Researcher: The target is a bacterial glycosyl hydrolase family protein, possibly just one domain of it: MDNLDYGIIGNCKSCALVSKTGSLDWCCLPAFDSAAVFAKILDEQKGGSFEFKVSDDYNISQEYLWETNILSTVFDNGEDAFQLIDFMPRYPRDDGSYYSPPDIIRFLRLLKGKPKFKVIYNPRLDFAREETHNENKGNYIKSYTVEGKYDSLFFLFQSRFG

The starting design is an 87-residue minibinder: GAKFTLEIELDPDPDNGIGVLSLTKIEVKGYAKAILDVAALILDKEERREAVKLAVSLGLDFEGNDDEDEIEEIADEIMEEDEEENN

Predicted complex (target, then binder):
Amino acid sequence: MDNLDYGIIGNCKSCALVSKTGSLDWCCLPAFDSAAVFAKILDEQKGGSFEFKVSDDYNISQEYLWETNILSTVFDNGEDAFQLIDFMPRYPRDDGSYYSPPDIIRFLRLLKGKPKFKVIYNPRLDFAREETHNENKGNYIKSYTVEGKYDSLFFLFQSRFG
Amino acid sequence: GAKFTLEIELDPDPDNGIGVLSLTKIEVKGYAKAILDVAALILDKEERREAVKLAVSLGLDFEGNDDEDEIEEIADEIMEEDEEENN
């Protein structure tokens, strides 16, 4: 019997599923009725994901922060530790409406030592129906489909990481 | 495939203890504002300040500016304005 123990984050326009190890294994953008950009939860081989890879000695725990939809994943091996905070932004406008941009933020915070880890960005746009092409722009990755229905996604990271 | 891998090390010197990995369908222009909006939900003042610093840094980083002193000044101004508005 399989237990799906995923955390959920969202901004009322879409949502994403985060595994116990901090992997984004399901996400549609810009809305929940859009094509998936990560669908590993449906197809582990072809679906795509946005994963963290840490050495085997890390213990990993998760909880929501401050009774919100902000998900905290803590990686701790005793010597080194860091926190991954996942959320999808949603903010009010002056006219009382809300703006839910088609964004996911993965915020990293040092807790202890000098943790080293890998981040693996593996998008499979349009439910992985066609090949996804990555173009390295230096300080961000543009992912897009060339054949079939056009789709795109941008992975932005601080320049010192690239 | 389409895999892209980053190796990341976090450390406190010189303020490399924070990072942001962002996904978007649209231009980055709104990211700093979005982060600031969510940061207002963080009750711990020190954690909120770090989130504000990151939002400022991310905006400057995408514009090709990584001046740490400027980042600190802008973050301090944002934190100061936020406190005055909440009185």

How does it sit?

Modeller: Its two strands pair with target strands, the first along Phe117 to Tyr121, the second between the stretches around Arg106 and Leu156. Its first two helices cover neighbouring surface, including target Phe87, Tyr91 and Phe107. All structures and changes in binding here are predictions, not measurements.

Researcher: What does Gly17Ala/Leu23Lys do? Gly17, in the second strand, pairs with target Leu110, while Leu23, just beyond that strand, sits among target Phe38, Phe50, Ile104 and Phe155.

Modeller: Predicted affinity increases greatly, and this becomes the parent sequence. The pose shifts: Ala17 now pairs with target Leu108, and Lys23 forms a salt bridge with target Asp151 and a hydrogen bond to the Ser152 backbone. The strand appears to slide by two residues, giving lysine a polar setting. Neither mutation can be credited separately.

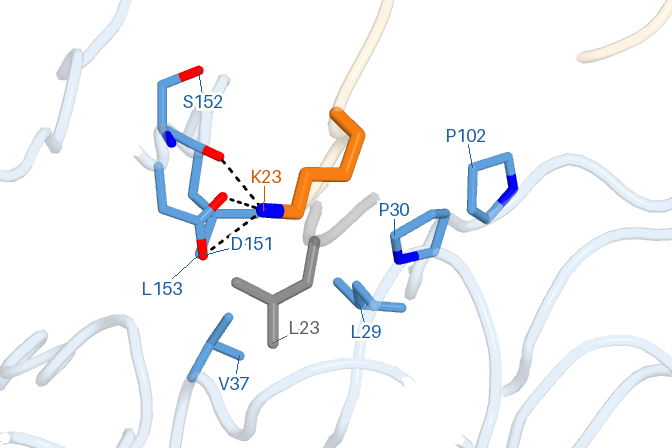
Leu23Lys near target Leu29, Asp151 and Ser152, with the old binder laid onto the new pose, the old side chain gray, the new orange and target residues blue. Throughout, dashed lines are the polar contacts of just the one model drawn; only those that persist from model to model count as bonds in the text.

Researcher: And Gly30Leu? That glycine, in the first helix, only grazes target Tyr91.

Modeller: There is a large decrease in predicted affinity. Leucine also hardly reaches Tyr91, while binder Phe4 loses target Phe155. The bulk may disturb the fit without adding useful contact.

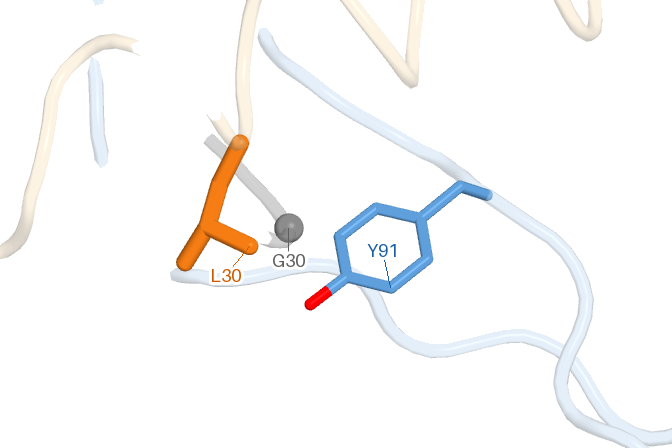
Gly30Leu beside target Tyr91.

Researcher: What about Pro14Ile, in the loop between the strands? The proline rests against target Arg160 and Phe161.

Modeller: Predicted affinity decreases sharply. Isoleucine merely brushes target Ser159 and Arg160, leaving Phe161 behind. Proline's ring probably helps shape the turn.

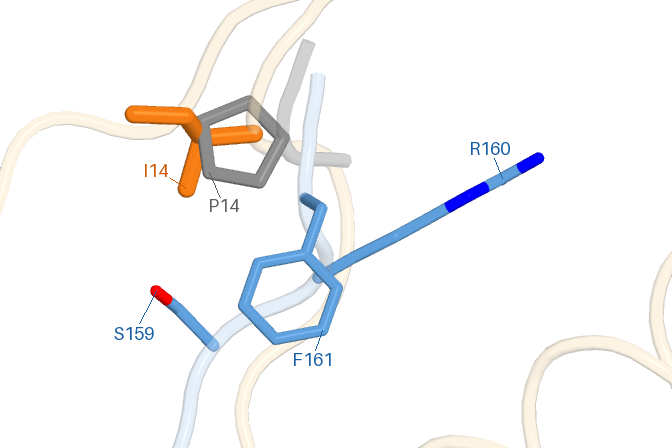
Pro14Ile with target Ser159, Arg160 and Phe161.

Researcher: Take Val38Ile/Phe62Met. Val38, in the first helix, touches target Ile70 and Phe87; Phe62, in the second, touches target Tyr140, Phe154 and Leu156.

Modeller: This candidate's predicted affinity decreases substantially. Ile38 keeps the same partners, but Met62 loses Tyr140. An aromatic ring may suit that patch better, though either mutation could be responsible.

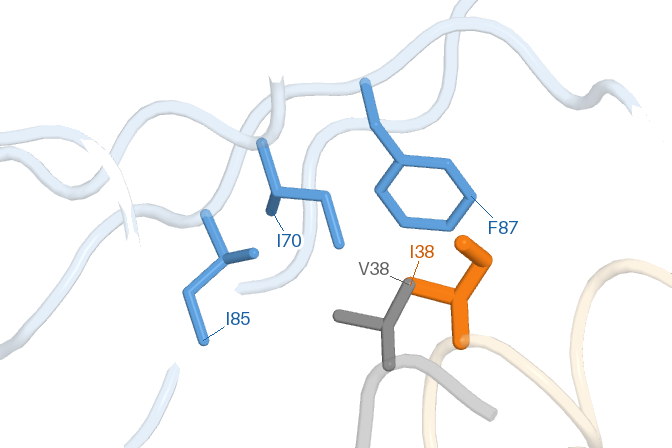
Val38Ile with target Ile70, Ile85 and Phe87.

Researcher: How does Gly19Leu fare? This second-strand glycine offers only backbone pairing with target Arg106.

Modeller: Predicted affinity increases, so Leu19 joins the parent sequence. The pairing survives, and the side chain reaches target Phe50, Phe52, Leu108, Val119 and Phe155. It likely fills hydrophobic space that glycine leaves empty.

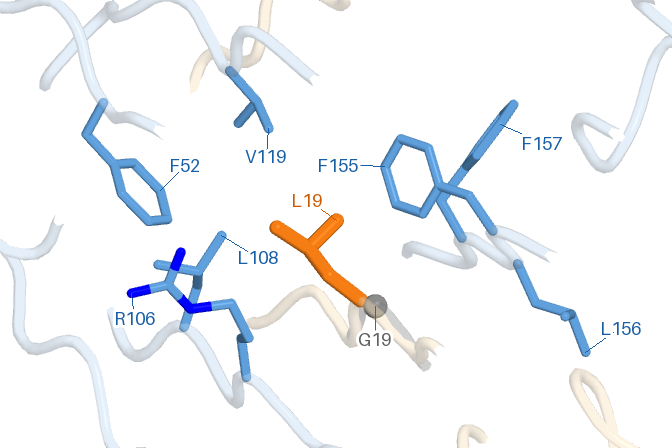
Gly19Leu among target Phe52, Leu108, Val119 and Phe155.

Researcher: And Gly30Leu on this parent sequence, where the glycine still just skims target Tyr91?

Modeller: Predicted affinity decreases steeply. Leucine does contact Tyr91 this time, but binder Glu27 loses its salt bridge to target Arg93. Both results suggest that a bulky residue here unsettles other contacts.

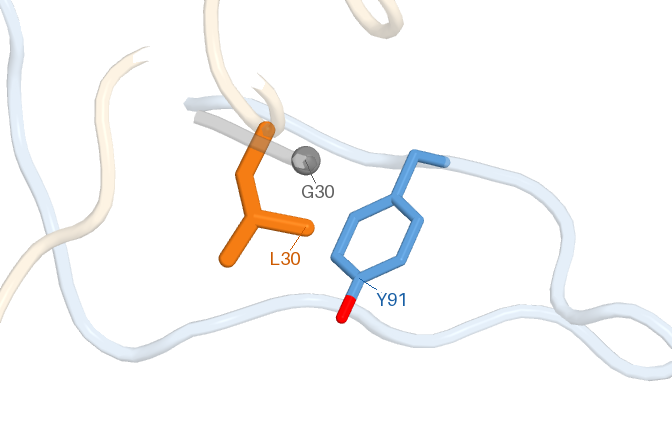
Gly30Leu next to target Tyr91.

Researcher: What happens with Leu10Glu? This loop leucine lies against target Leu110, Pro115 and Phe117, and hydrogen-bonds to the Pro115 backbone.

Modeller: The result is a decrease in predicted affinity. Glutamate gives up those interactions and touches only target Lys114. A charged group is probably ill suited to that nonpolar patch.

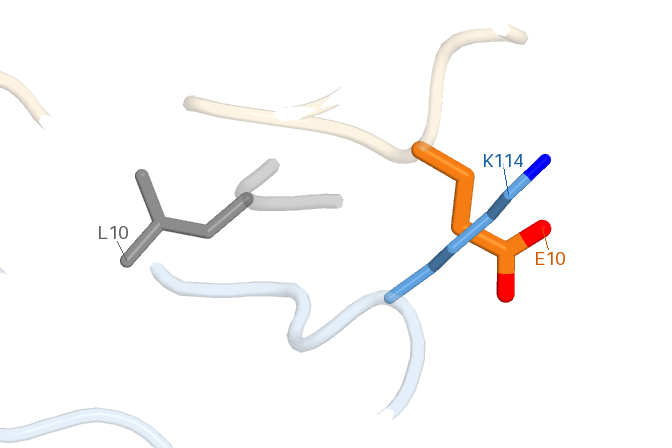
Leu10Glu near target Lys114, with the old binder laid onto the new pose.

Researcher: Consider Glu27Leu, just before the first helix. The glutamate hydrogen-bonds to target Tyr91, forms a salt bridge with Arg93 and touches Tyr99.

Modeller: Predicted affinity decreases. Leucine makes only glancing contact with target Leu156. It can neither accept a side-chain hydrogen bond nor pair with arginine, which likely explains the loss.

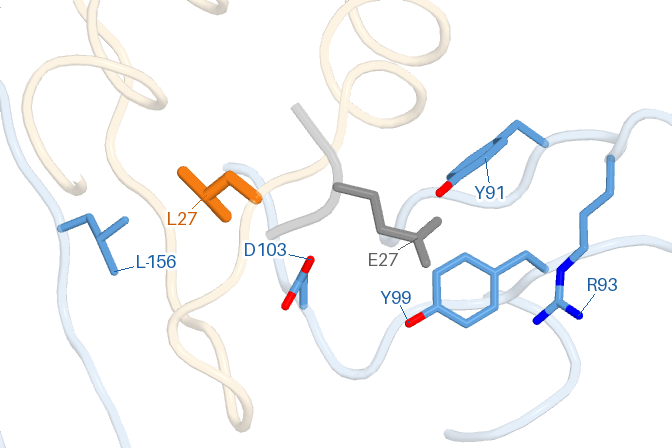
Glu27Leu with target Tyr91, Arg93, Tyr99 and Leu156.

Researcher: What of Leu10Phe, replacing the leucine against target Leu110, Pro115 and Phe117?

Modeller: Predicted affinity is essentially unchanged, and Leu10 stays. Phenylalanine keeps those partners and the backbone bond, adding target Phe82, Leu108 and Arg109. Together with the glutamate result, this suggests that hydrophobic character matters more than extra size.

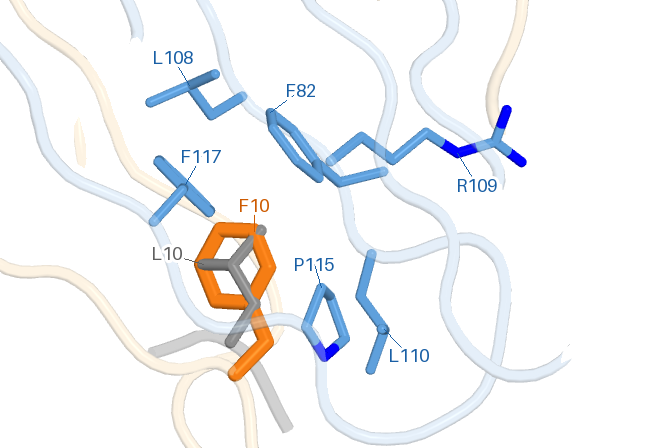
Leu10Phe among target Phe82, Leu110, Pro115 and Phe117.

Researcher: And Lys3Arg? Just before the first strand, the lysine lies along target Ile120 and Asn122.

Modeller: Despite the conserved charge, predicted affinity decreases markedly. Arginine keeps Ile120 but loses Asn122, and binder Ile42 parts from target Arg109. The local contacts don't readily explain so large an effect.

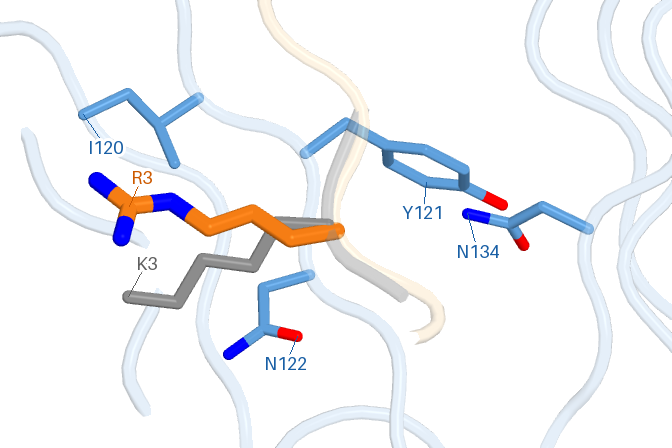
Lys3Arg with target Ile120 and Asn122.

Researcher: What does Ile42Lys do? This first-helix isoleucine touches target Leu65, Ile85 and Arg109, and its backbone hydrogen-bonds to Arg109.

Modeller: It brings a large decrease in predicted affinity. Lysine scarcely reaches Leu65 or Arg109 and loses Ile85. Removing hydrophobic contact and placing a positive charge near arginine may both contribute.

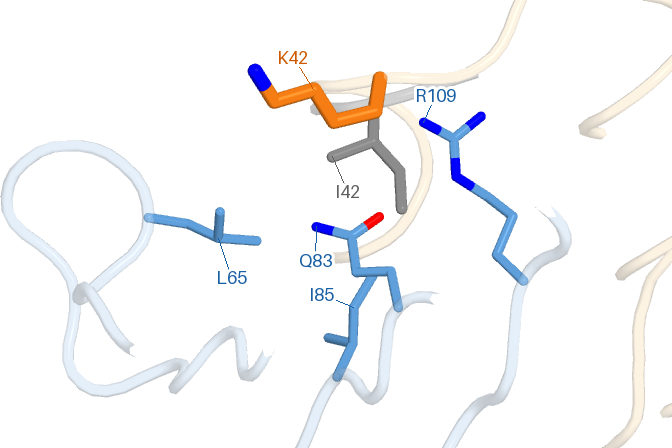
Ile42Lys near target Leu65, Ile85 and Arg109.

Researcher: How about Ile8Val/Ile35Leu? Ile8, in the first strand, pairs with target Phe117 and touches it and Val119. Ile35, in the first helix, touches target Ile105.

Modeller: Predicted affinity decreases considerably. Val8 keeps Phe117 but trades Val119 for target Phe161, and Leu35 moves to target Ile70 and Phe87. Side-chain shape seems to matter, though this pair doesn't show at which position.

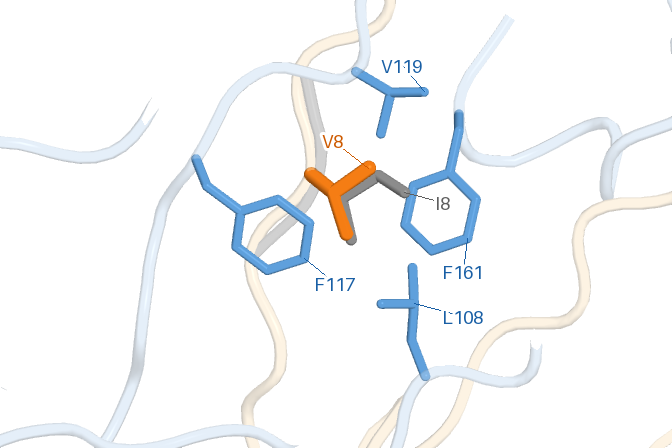
Ile8Val with target Phe117, Val119 and Phe161.

Researcher: And Ile8Val/Asn16Gln? Ile8 has those same partners, and Asn16, at the start of the second strand, touches target Phe107.

Modeller: Here predicted affinity decreases strongly. Gln16 keeps Phe107 and adds hydrogen bonds to target Arg160, but Val8 again loses Val119. The shorter side chain is a plausible cause, since both candidates carrying it decline.

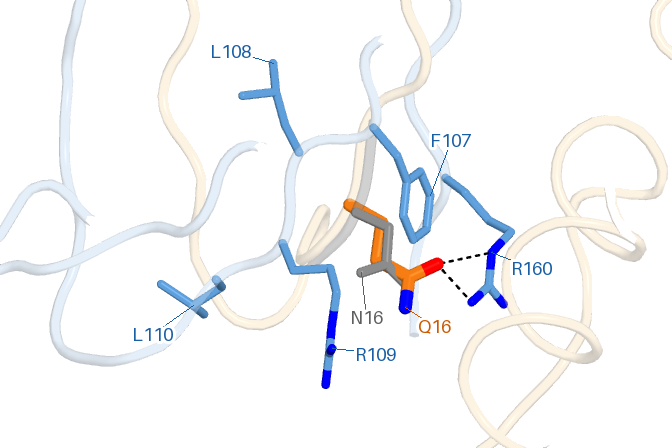
Asn16Gln with target Phe107 and Arg160.

Researcher: What about Glu9Leu/Ser22Asp? Glu9, in the first strand, touches target Lys116. Ser22, in the second, hydrogen-bonds to target Asp103 and pairs with Phe154.

Modeller: The decrease in predicted affinity is large. Leu9 touches target Lys114 and Lys116, while Asp22 keeps the backbone pairing but puts a negative charge beside Asp103. Repulsion is a likely factor, although removing an acid near the lysines could also matter.

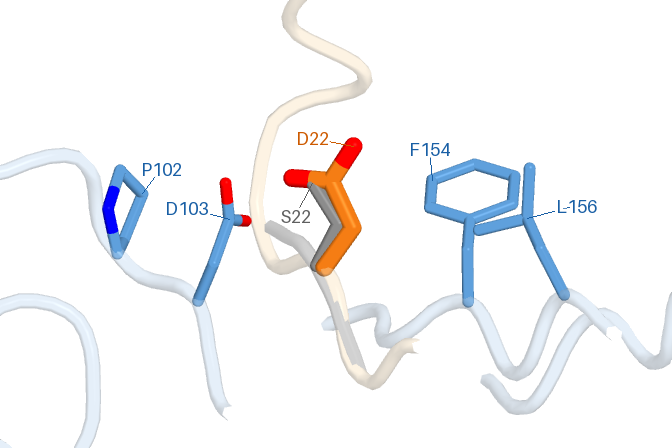
Ser22Asp with target Asp103 and Phe154.

Researcher: And Asn16Gln alone, replacing the asparagine against target Phe107?

Modeller: Predicted affinity increases, and Gln16 enters the parent sequence. Its only partner is still Phe107, so its own contacts don't explain the gain. Small adjustments may help, as binder Leu10 gains target Arg109 and binder Tyr31 gains target Pro89. The result also points to Ile8Val as the liability when the two are combined.

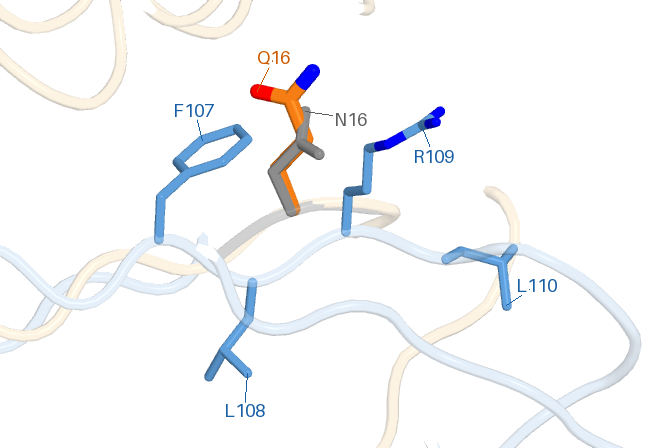
Asn16Gln with target Phe107, Arg109 and Leu110.

Researcher: What does Ala34Ser/Leu41Lys do in the first helix? Ala34 touches target Pro89 and Tyr91, and Leu41 touches target Leu65 and Trp66.

Modeller: Predicted affinity decreases. Ser34 keeps Pro89 and hydrogen-bonds to the target Arg90 backbone but loses Tyr91. Lys41 swaps its partners for a hydrogen bond to target Tyr98. The polar bonds apparently don't repay the lost nonpolar contact, though the two effects can't be separated.

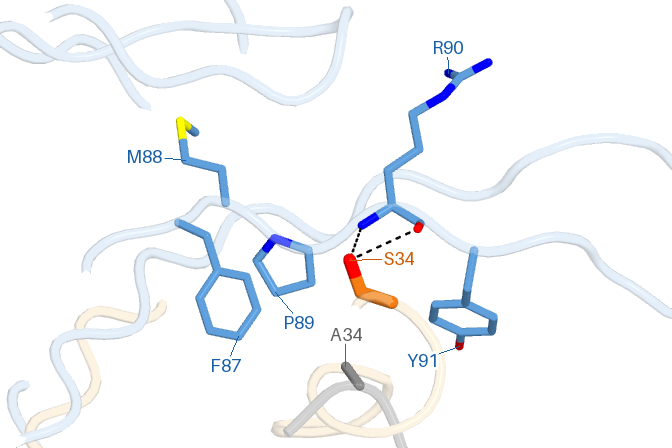
Ala34Ser with target Pro89, Arg90 and Tyr91.

Researcher: Which design comes out best overall?

Modeller: The one carrying Asn16Gln/Gly17Ala/Gly19Leu/Leu23Lys. Its predicted affinity is far above the starting design's, and its interface is modelled with confidence. Binder Leu21 occupies the pocket that Leu23 fills in the starting design. The sequence is: GAKFTLEIELDPDPDQAILVLSKTKIEVKGYAKAILDVAALILDKEERREAVKLAVSLGLDFEGNDDEDEIEEIADEIMEEDEEENN

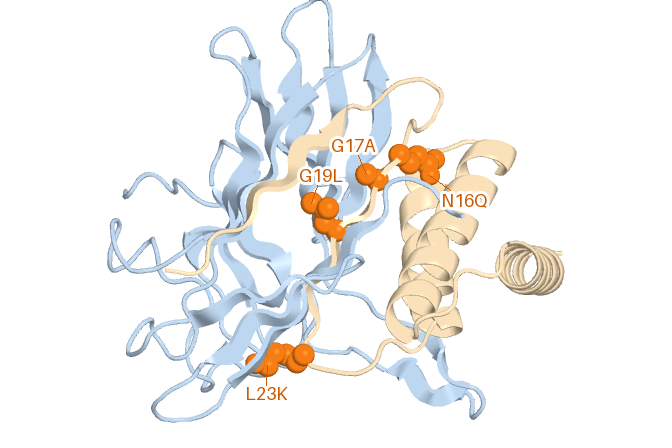
The whole final complex, with the target pale blue, the binder pale orange and side chains that differ from the start as orange spheres.

Researcher: So what does this target want from a binder?

Modeller: The predictions favor two backbone-paired strands with hydrophobic side chains facing the target's nonpolar interior. On the binder, that means Phe4, Leu6 and Ile8, leucine or phenylalanine at position 10, and leucines at 19 and 21. The helices add nonpolar cover through Ala34, Val38, Leu41, Ile42 and Phe62.

They favor polar residues where partners are available: binder Ser22 by target Asp103, binder Lys23 by target Asp151, and binder Glu27 by target Tyr91 and Arg93. They also favor the binder's Lys3, Pro14, Gln16 and Gly30, with Ala17 supported only alongside Lys23.

They argue against charge at binder positions 10 and 42, leucine at 27 or 30, shortening Ile8 and, less certainly, an acid beside target Asp103. Even conservative mutations can lower predicted affinity, and added contacts do not necessarily raise it.